# Designing a nanobody against thioredoxin

The target, thioredoxin from Candidatus Midichloriaceae: MLPVTDKEFKQEIEEYDGLAIVDFWAEWCGPCKAFMPILKEVTEKIEVRVKVMSMDIDENPDTPTRFGVRSIPTLMMFKKGKHIDTKVGSMQRDALEEWIKSNA

The starting nanobody: QVQLQESGGGLVQAGGSLRLSCAASGNTGSIVRMGWYRQAPGKEREFVASILRSGSTYYADSVKGRFTISRDNAKNTVYLQMNSLKPEDTAVYYCAVRTVSYGGAVELSTYWGQGTQVTVSS

This is the structural model for those sequences.
């Protein structure tokens, strides 16, 4: 899963003409690290084109503040560059698949 | 809850130095990040520097090489050493502290100081 930074966020997410998910995380966040393999596996296998990137909230102070990230892990979904939904905390595989498909 | 007390601001000539301090009290064991933001008149608040519990540091490009953030863990105090100051550094500087609580997700809270004025004359 490729990282995105504050400097690249506009180009990678807000200028992306498709469906994107940003996973906000931190190195000290055990639940974040446990969830990342699940997110990667589901999004790689799903028959929906979705761009998935991770953002380390410690290395990137501006974007998490701008979007009001109050807990981690947090997934934010963008469609054609617009923030359309947020899921806080880990998700089960089925819920994650349904969430992606319903917004495709 | 965390309370923050900032100090060390003032008026200084360009090229000079100042050292800001921010002491945290209250539930300080939950702090994962301490740092500084600044806000110049008519501009949005911007990130300056942060230091993590691990000791890792991060700086805005505009201050790299001139500012140094450090921490005294025993006193729960973060410092910002500001060298080679420029008129563009004039702003109200805010201490910011991020805390966590554990539940289902890891909940983040940010606490802000009252701000301290830094004025750099040309």
């Amino acid at each position: 899963m490729l990282p995105v930074t504050d400097k690249e966020f506009k180009q990678e997410i807000e200028e992306y003409d498709g469906l994107a998910i940003v996973d906000f995380w931190a190195e000290w966040c055990g639940p974040c690290k446990a969830f990342m393999p699940i997110l990667k596996e589901v999004t790689e296998k799903i028959e929906v084109r979705v761009k998935v990137m991770s953002m380390d909230i410690d290395e990137n102070p501006d974007t998490p503040t701008r979007f009001g990230v109050r807990s981690i892990p947090t997934l934010m979904m963008f469609k054609k560059g617009k923030h359309i939904d947020t899921k806080v905390g880990s998700m089960q595989r089925d819920a994650l698949e349904e969430w992606i498909k319903s917004n495709a | 809850q965390v309370q923050l007390q900032e100090s060390g601001g003032g008026l200084v000539q360009a090229g000079g130095s100042l050292r800001l301090s921010c002491a945290a009290s209250g539930n300080t064991g939950s702090i994962v990040r301490m740092g500084w933001y600044r806000q110049a008149p008519g501009k949005e608040r911007e990130f300056v520097a942060s230091i993590l519990r691990s000791g890792s540091t991060y700086y805005a490009d505009s201050v790299k090489g001139r500012f140094t953030i450090s921490r005294d863990n025993a006193k729960n105090t973060v410092y910002l050493q500001m060298n080679s100051l420029k008129p563009e550094d004039t702003a109200v500087y805010y201490c910011a502290v991020r805390t966590v609580s554990y539940g289902g997700a890891v909940e983040l809270s940010t606490y802000w100081g009252q701000g301290t004025q830094v004025t750099v004359s040309s």

The site ran from target Trp28, Cys29 and Pro31 across the loop spanning Val69 to Pro73, toward Val88, Gly89 and Ser90. Beside it lay acidic Asp58 and Glu59, followed by Pro61. The binder's CDR3 loop lay along Trp28 and Arg70 to Ile72, while CDR2 faced the acidic patch. Numbering is sequential along each chain, not by an antibody scheme.

All structures and effects on binding here were predicted by computer, and none was measured in a laboratory. Each round mutated the template, the best design up to that point.

Round 1. Arg33Gln in CDR1 came with Val100Ile in CDR3. Arg33 had grazed target Asp58 and Pro61, and Val100 had packed against target Trp28. The prediction suggested poorer binding. No reliable pose emerged, so lost charge near Asp58 and extra bulk at Trp28 were both only possible causes.

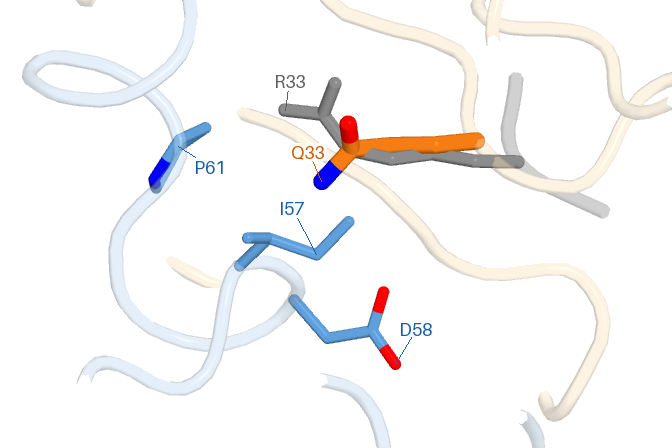
Arg33Gln near target Ile57, Asp58 and Pro61, with the old side chain gray, the new one orange and target residues blue. Throughout, dashed lines are the polar contacts of just the one model drawn; some don't hold up in repeat predictions, and the text doesn't count them.

Round 2. Ala105Leu, Val106Phe and Glu107Tyr altered CDR3. Ala105 had brushed target Ser71, Ile72, Val88 and Gly89, and Glu107 target Arg70 and Ser71. Val106 had rested on target Trp28 and Pro31, with a backbone hydrogen bond to Ile72. The variant was predicted to bind about as well as the template, which stayed. Leu105 packed against Ser71 and Val88, Tyr107 against Ser71, and Phe106 added target Cys29. Elsewhere, binder Arg98 gained a hydrogen bond, but Tyr58 and Leu108 each lost some packing, so the changes may have cancelled.

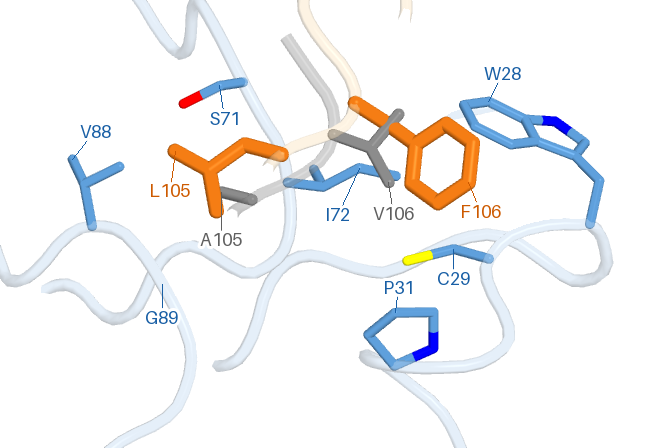
Val106Phe and Ala105Leu beside target Trp28, Cys29, Pro31, Ser71 and Val88.

Round 3. Tyr58Asn in CDR2 accompanied Ala105Gly. Binder Tyr58 had lain against target Asp58 and Glu59, while Ala105 made only light contact. Predicted affinity was lower than the template's. The pose was uncertain, though losing an aromatic ring or loosening CDR3 with glycine could have been responsible.

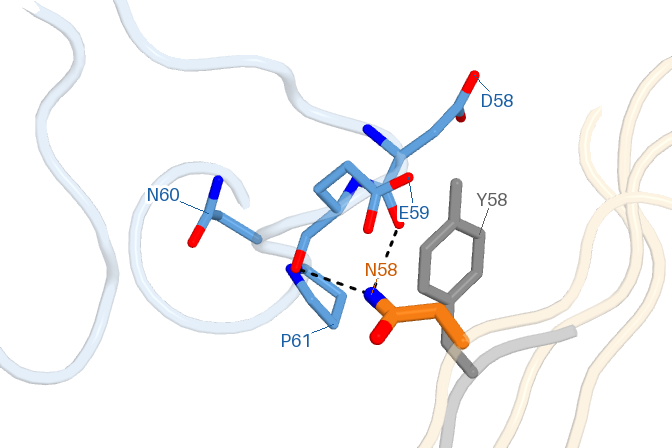
Tyr58Asn beside target Asp58, Glu59 and Pro61.

Round 4. Tyr58Val, again at the acidic patch, was paired with Leu108Asn in CDR3. Leu108 had packed against target Trp28, Arg70, Ser71 and Ile72, with a backbone hydrogen bond to Arg70. The variant was a far worse binder in the model. It had no dependable pose. Polar asparagine plausibly suited leucine's partly hydrophobic niche poorly, but the tyrosine was lost too.

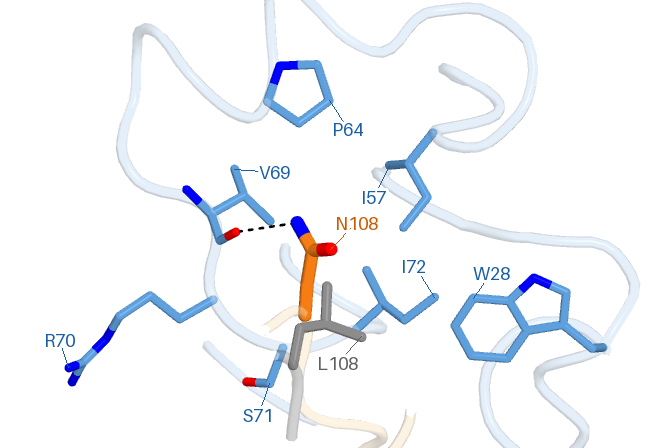
Leu108Asn among target Trp28, Arg70, Ser71 and Ile72.

Round 5. Arg98Tyr replaced a CDR3 residue that had lightly touched target Ile57 and Asp58. The computed outcome was a decline in binding. The complex could not be placed with confidence, but this lone mutation hinted that positive charge near Asp58 was useful, or that a ring fitted badly.

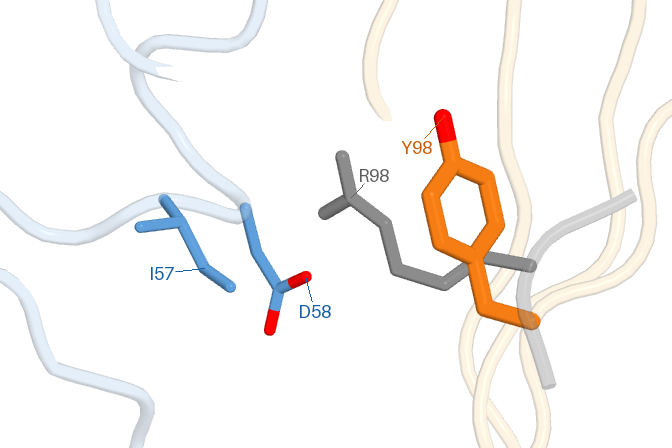
Arg98Tyr near target Ile57 and Asp58.

Round 6. Ser56Thr in CDR2 joined Gly104Asp and Glu107Ile in CDR3. Ser56 and Gly104 had no consistent target contact, and Glu107 had skimmed target Arg70 and Ser71. Together they were predicted to improve binding greatly, and the variant became the template. Thr56 and Asp104 still made no steady contact, and Ile107 remained marginal, so contacts did not explain the gain. Replacing flexible glycine and adding strand-favoring isoleucine may have steadied CDR3, but no mutation could be credited alone.

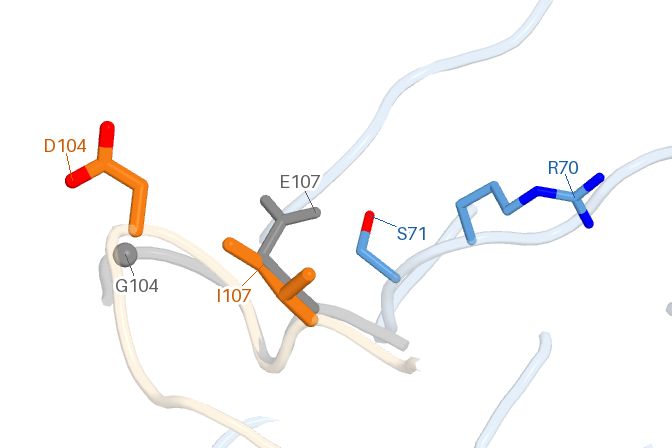
Glu107Ile and Gly104Asp, with target Arg70 and Ser71.

Round 7. Arg33Tyr, Tyr58Ser and Ala105Ser were combined. Arg33 had grazed target Ile57, Asp58 and Pro61, Tyr58 had covered target Asp58 and Glu59, and Ala105 had brushed the surface around target Ser71. The model suggested much poorer binding. Tyr33 packed against Asp58, but Ser58 had no steady contact and Ser105 remained peripheral. Binder Phe47 moved from Pro61 to Glu59, Leu52 left Asp58, and Tyr37 engaged Asp58 and Pro61. This rearrangement apparently failed to replace what was lost.

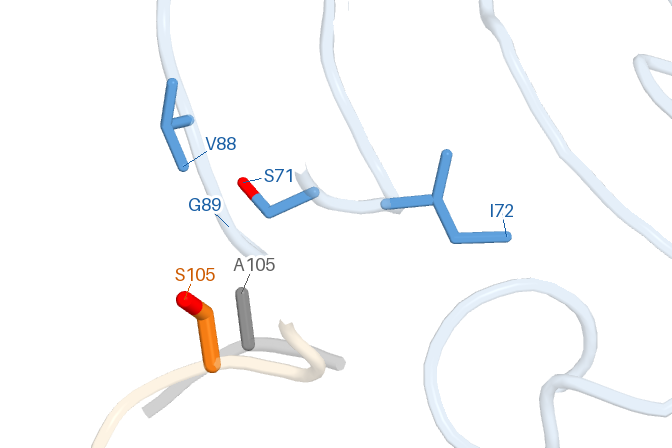
Ala105Ser near target Ser71, Ile72, Val88 and Gly89.

Round 8. Ala105Pro changed only the residue loosely touching target Ser71, Ile72, Val88 and Gly89. The variant was a stronger predicted binder and became the template. Pro105 packed against Ser71 and Gly89. Neighboring Asp104 now lay against target Pro31 and hydrogen-bonded to both the backbone and side chain of target Ser90. Proline restricts backbone rotation, so it probably held the loop where Asp104 could reach these partners.

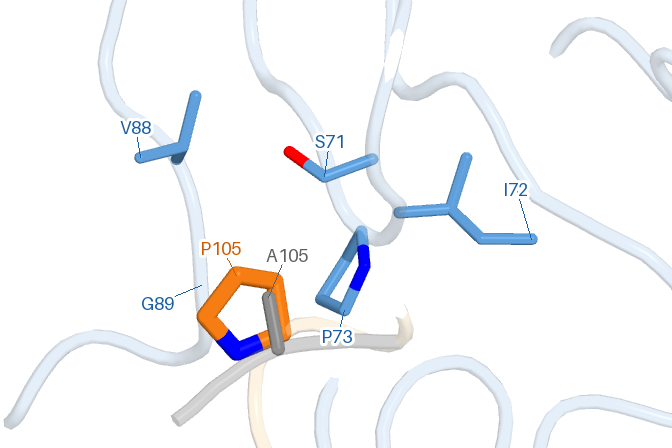
Ala105Pro beside target Ser71, Val88 and Gly89.

Round 9. Tyr58Arg, Pro105Leu and Leu108Val replaced the contacts with the target's acidic patch, Ser71 and Gly89, and the Trp28 niche, respectively. Modelled affinity was far lower. With no trustworthy pose, the loss could not be divided among the missing aromatic ring, the freer loop and the shorter side chain at 108.

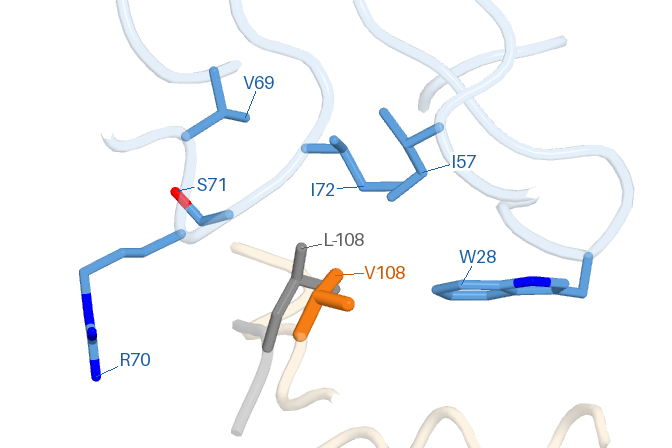
Leu108Val among target Trp28, Arg70, Ser71 and Ile72.

Round 10. Val100Met exchanged a residue resting on target Trp28. The variant was predicted to be a worse binder than the template. Met100 still packed against Trp28, so the contacts offered no explanation. Compact valine may simply have fitted best, consistent with isoleucine's appearance in the weaker variant of round 1.

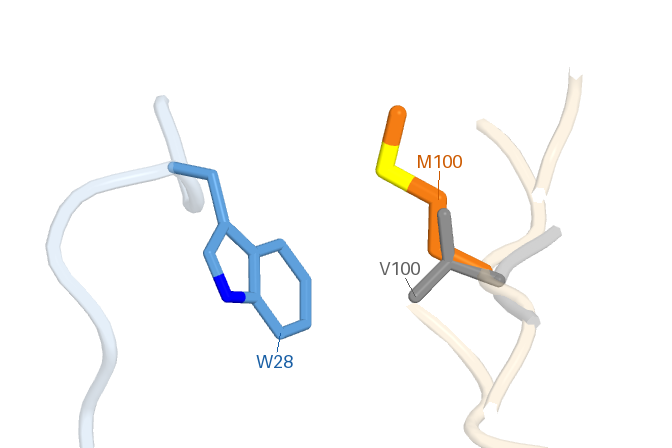
Val100Met against target Trp28.

Round 11. Pro105Ala and Leu108Pro were made together. Pro105 had sat on target Ser71 and Gly89, and Leu108 had both packed beside target Trp28 and hydrogen-bonded to Arg70. The computed outcome was a steep decline in binding. No convincing pose was found. Alanine reversed the gain of round 8, and proline, lacking a backbone NH, may have disrupted pairing with Arg70.

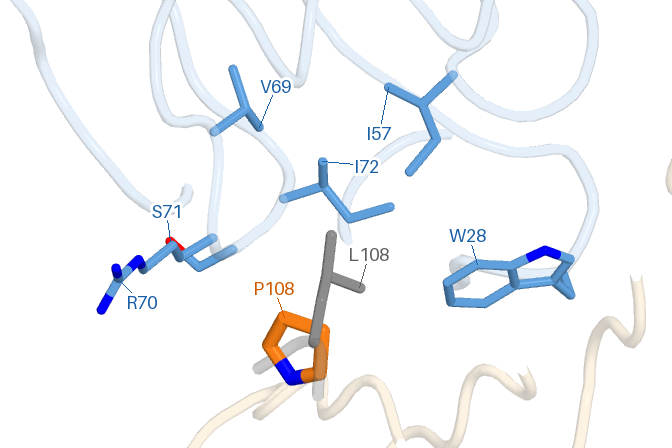
Leu108Pro, laid onto the earlier design's pose, near target Trp28, Arg70 and Ile72.

Round 12. Val32Trp in CDR1 came with Pro105Thr and Leu108Asp. Val32 and Leu108 had both leaned on target Trp28, and Pro105 on target Ser71 and Gly89. These mutations were expected to impair binding severely. The pose was unresolved, leaving crowding at Trp28, lost loop rigidity and a charge in the hydrophobic niche as candidate causes.

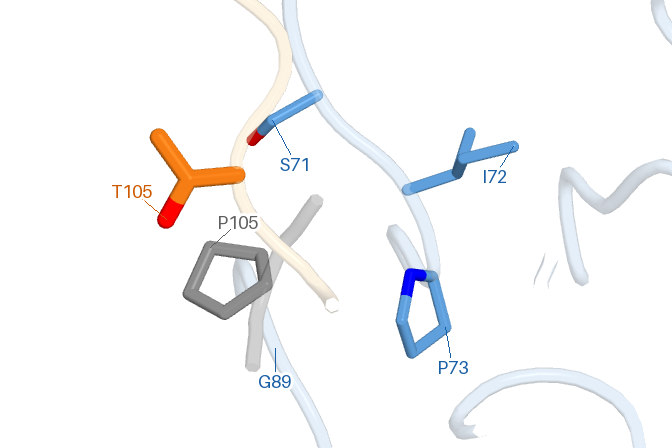
Pro105Thr near target Ser71, Ile72 and Gly89.

Round 13. Arg33Lys was paired with Thr110Asp in CDR3. Arg33 had only grazed target Asp58 and Pro61, and Thr110 had no lasting contact. The prediction suggested better binding, and both entered the template. Lys33 formed a salt bridge with Asp58, while binder Arg98 lost its own bridge to that residue. Lysine may have presented the charge more favorably, although an indirect effect of Asp110, which made no steady contact, could not be excluded.

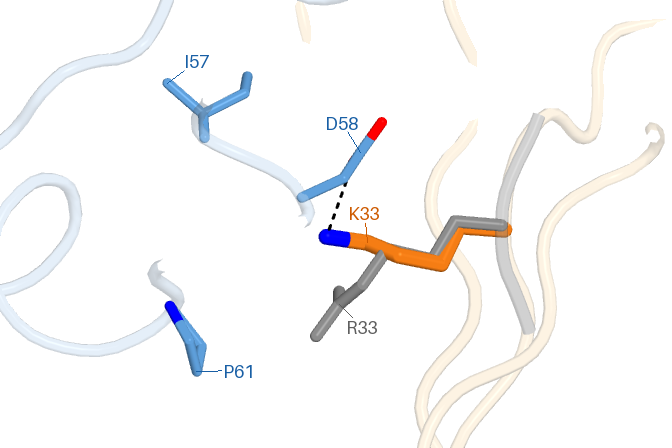
Arg33Lys near target Ile57, Asp58 and Pro61.

Round 14. Gly103Leu and Val106Tyr enlarged two CDR3 residues. Gly103 had brushed target Pro31, and Val106 had rested on target Trp28 and Pro31. The variant was a much weaker binder in the model. Leu103 stayed marginal, while Tyr106 added target Cys29 and kept the backbone bond to Ile72, so contacts did not explain the loss. Because phenylalanine at 106 had been tolerated in round 2, the added hydroxyl or the loss of glycine's flexibility seemed likelier causes than the ring itself.

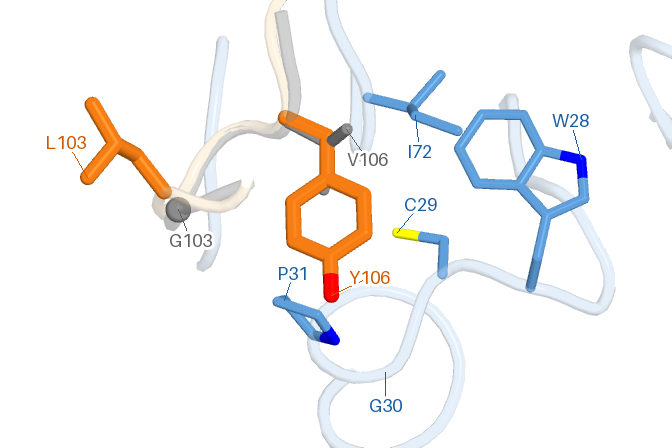
Val106Tyr and Gly103Leu beside target Trp28, Cys29, Pro31 and Ile72.

Round 15. Lys33Phe, Tyr58Lys and Ile107Gly were combined. Lys33 had bridged to target Asp58, Tyr58 had covered target Asp58 and Glu59, and Ile107 had skimmed target Arg70 and Ser71. Predicted affinity was far lower. Phe33 packed against Asp58, and Lys58 formed salt bridges with target Asp56 and Glu59. However, binder Tyr37, Phe47 and Leu52 shifted as in round 7, and binder Asp61 lost its bridge to target Lys7. The new charge pairs apparently could not compensate.

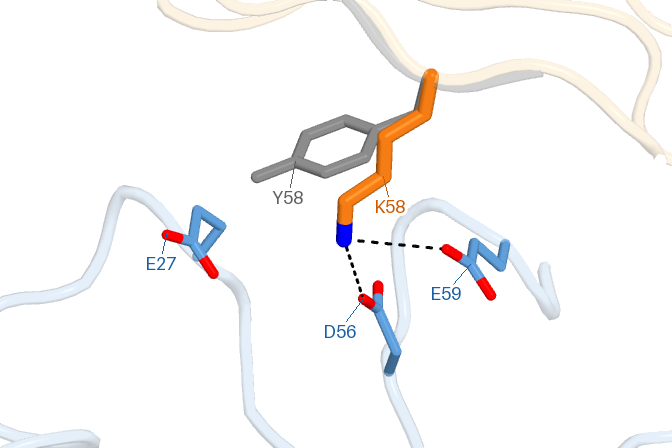
Tyr58Lys near target Glu27, Asp56 and Glu59, with the old binder laid onto the new pose.

Round 16. Tyr58Arg at the acidic patch accompanied Asp104Phe. Asp104 had touched target Pro31 and hydrogen-bonded to target Ser90. The variant was computed to be a far worse binder. Arg58 made a salt bridge and hydrogen bond with target Glu59 but no longer packed against Asp58. Phe104 kept Pro31 but lost the Ser90 bonds, and Pro105 left target Gly89. Either mutation could have been costly.

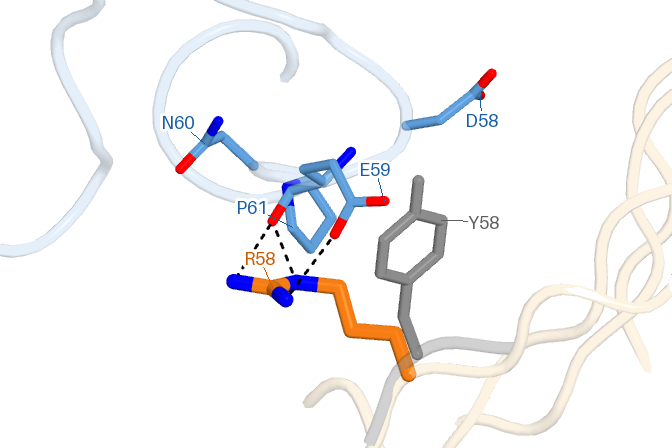
Tyr58Arg beside target Asp58, Glu59 and Pro61.

Round 17. Tyr58Arg alone replaced the ring lying over target Asp58 and Glu59. The predicted outcome was a large decline in binding. Arg58 packed against target Glu59 and Pro61 and hydrogen-bonded to the Glu59 backbone, but lost the packing on Asp58. Binder Val106 gained target Cys29, while Leu108 lost Ser71. The patch seemed to prefer a flat ring to an opposite charge. This mutation could account for the losses in rounds 9 and 16, leaving its companions there unjudged.

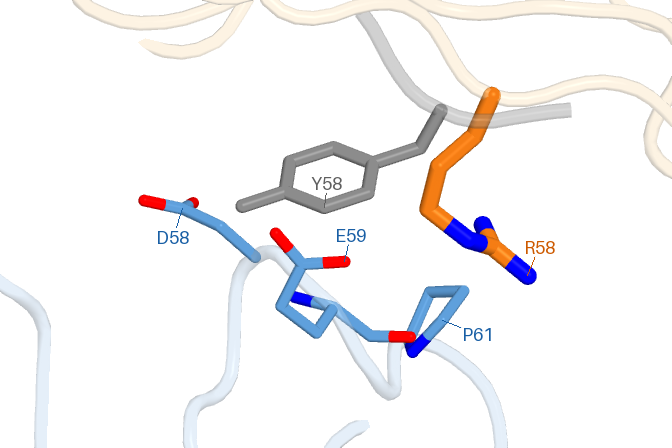
Tyr58Arg with target Asp58, Glu59 and Pro61.

The best design carried Arg33Lys, Ser56Thr, Gly104Asp, Ala105Pro, Glu107Ile and Thr110Asp. It had a confidently modelled interface and was predicted to bind far better than the start.

Its sequence: QVQLQESGGGLVQAGGSLRLSCAASGNTGSIVKMGWYRQAPGKEREFVASILRSGTTYYADSVKGRFTISRDNAKNTVYLQMNSLKPEDTAVYYCAVRTVSYGDPVILSDYWGQGTQVTVSS

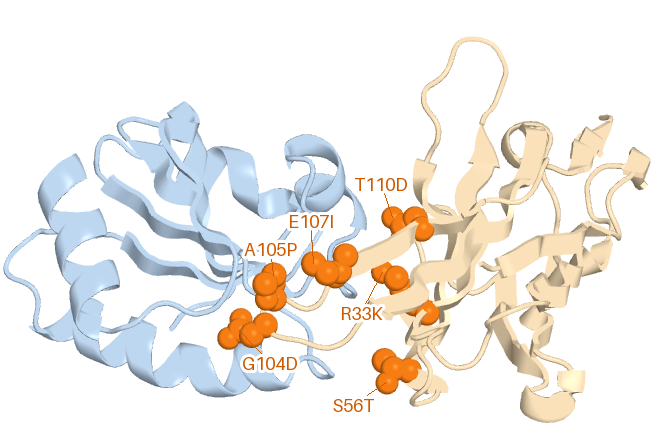
The final complex, with the target pale blue, the binder pale orange and side chains differing from the start as orange spheres.

The predictions favored hydrophobic side chains around target Trp28, supplied by binder Val32, Val100, Val106 and Leu108, with backbone hydrogen bonds from 106 and 108 to target Ile72 and Arg70. They favored proline at binder 105, against target Ser71, Val88 and Gly89, with Asp104 reaching target Ser90. At the acidic patch they favored aromatic Tyr58 and positive Lys33, flanked by binder Leu52 on target Asp58, Phe47 on target Pro61, and Asp61 paired with target Lys7. Thr56, Ile107 and Asp110 arrived in improved variants, but their separate worth was unknown.

The clearest mutations to avoid, each predicted to weaken binding alone, were Tyr58Arg, Arg98Tyr and Val100Met. Every variant replacing Tyr58 or Leu108 also fared worse, although Leu108 was never changed by itself. Overall, the predictions favored keeping this packing and steadying CDR3 over adding bulk.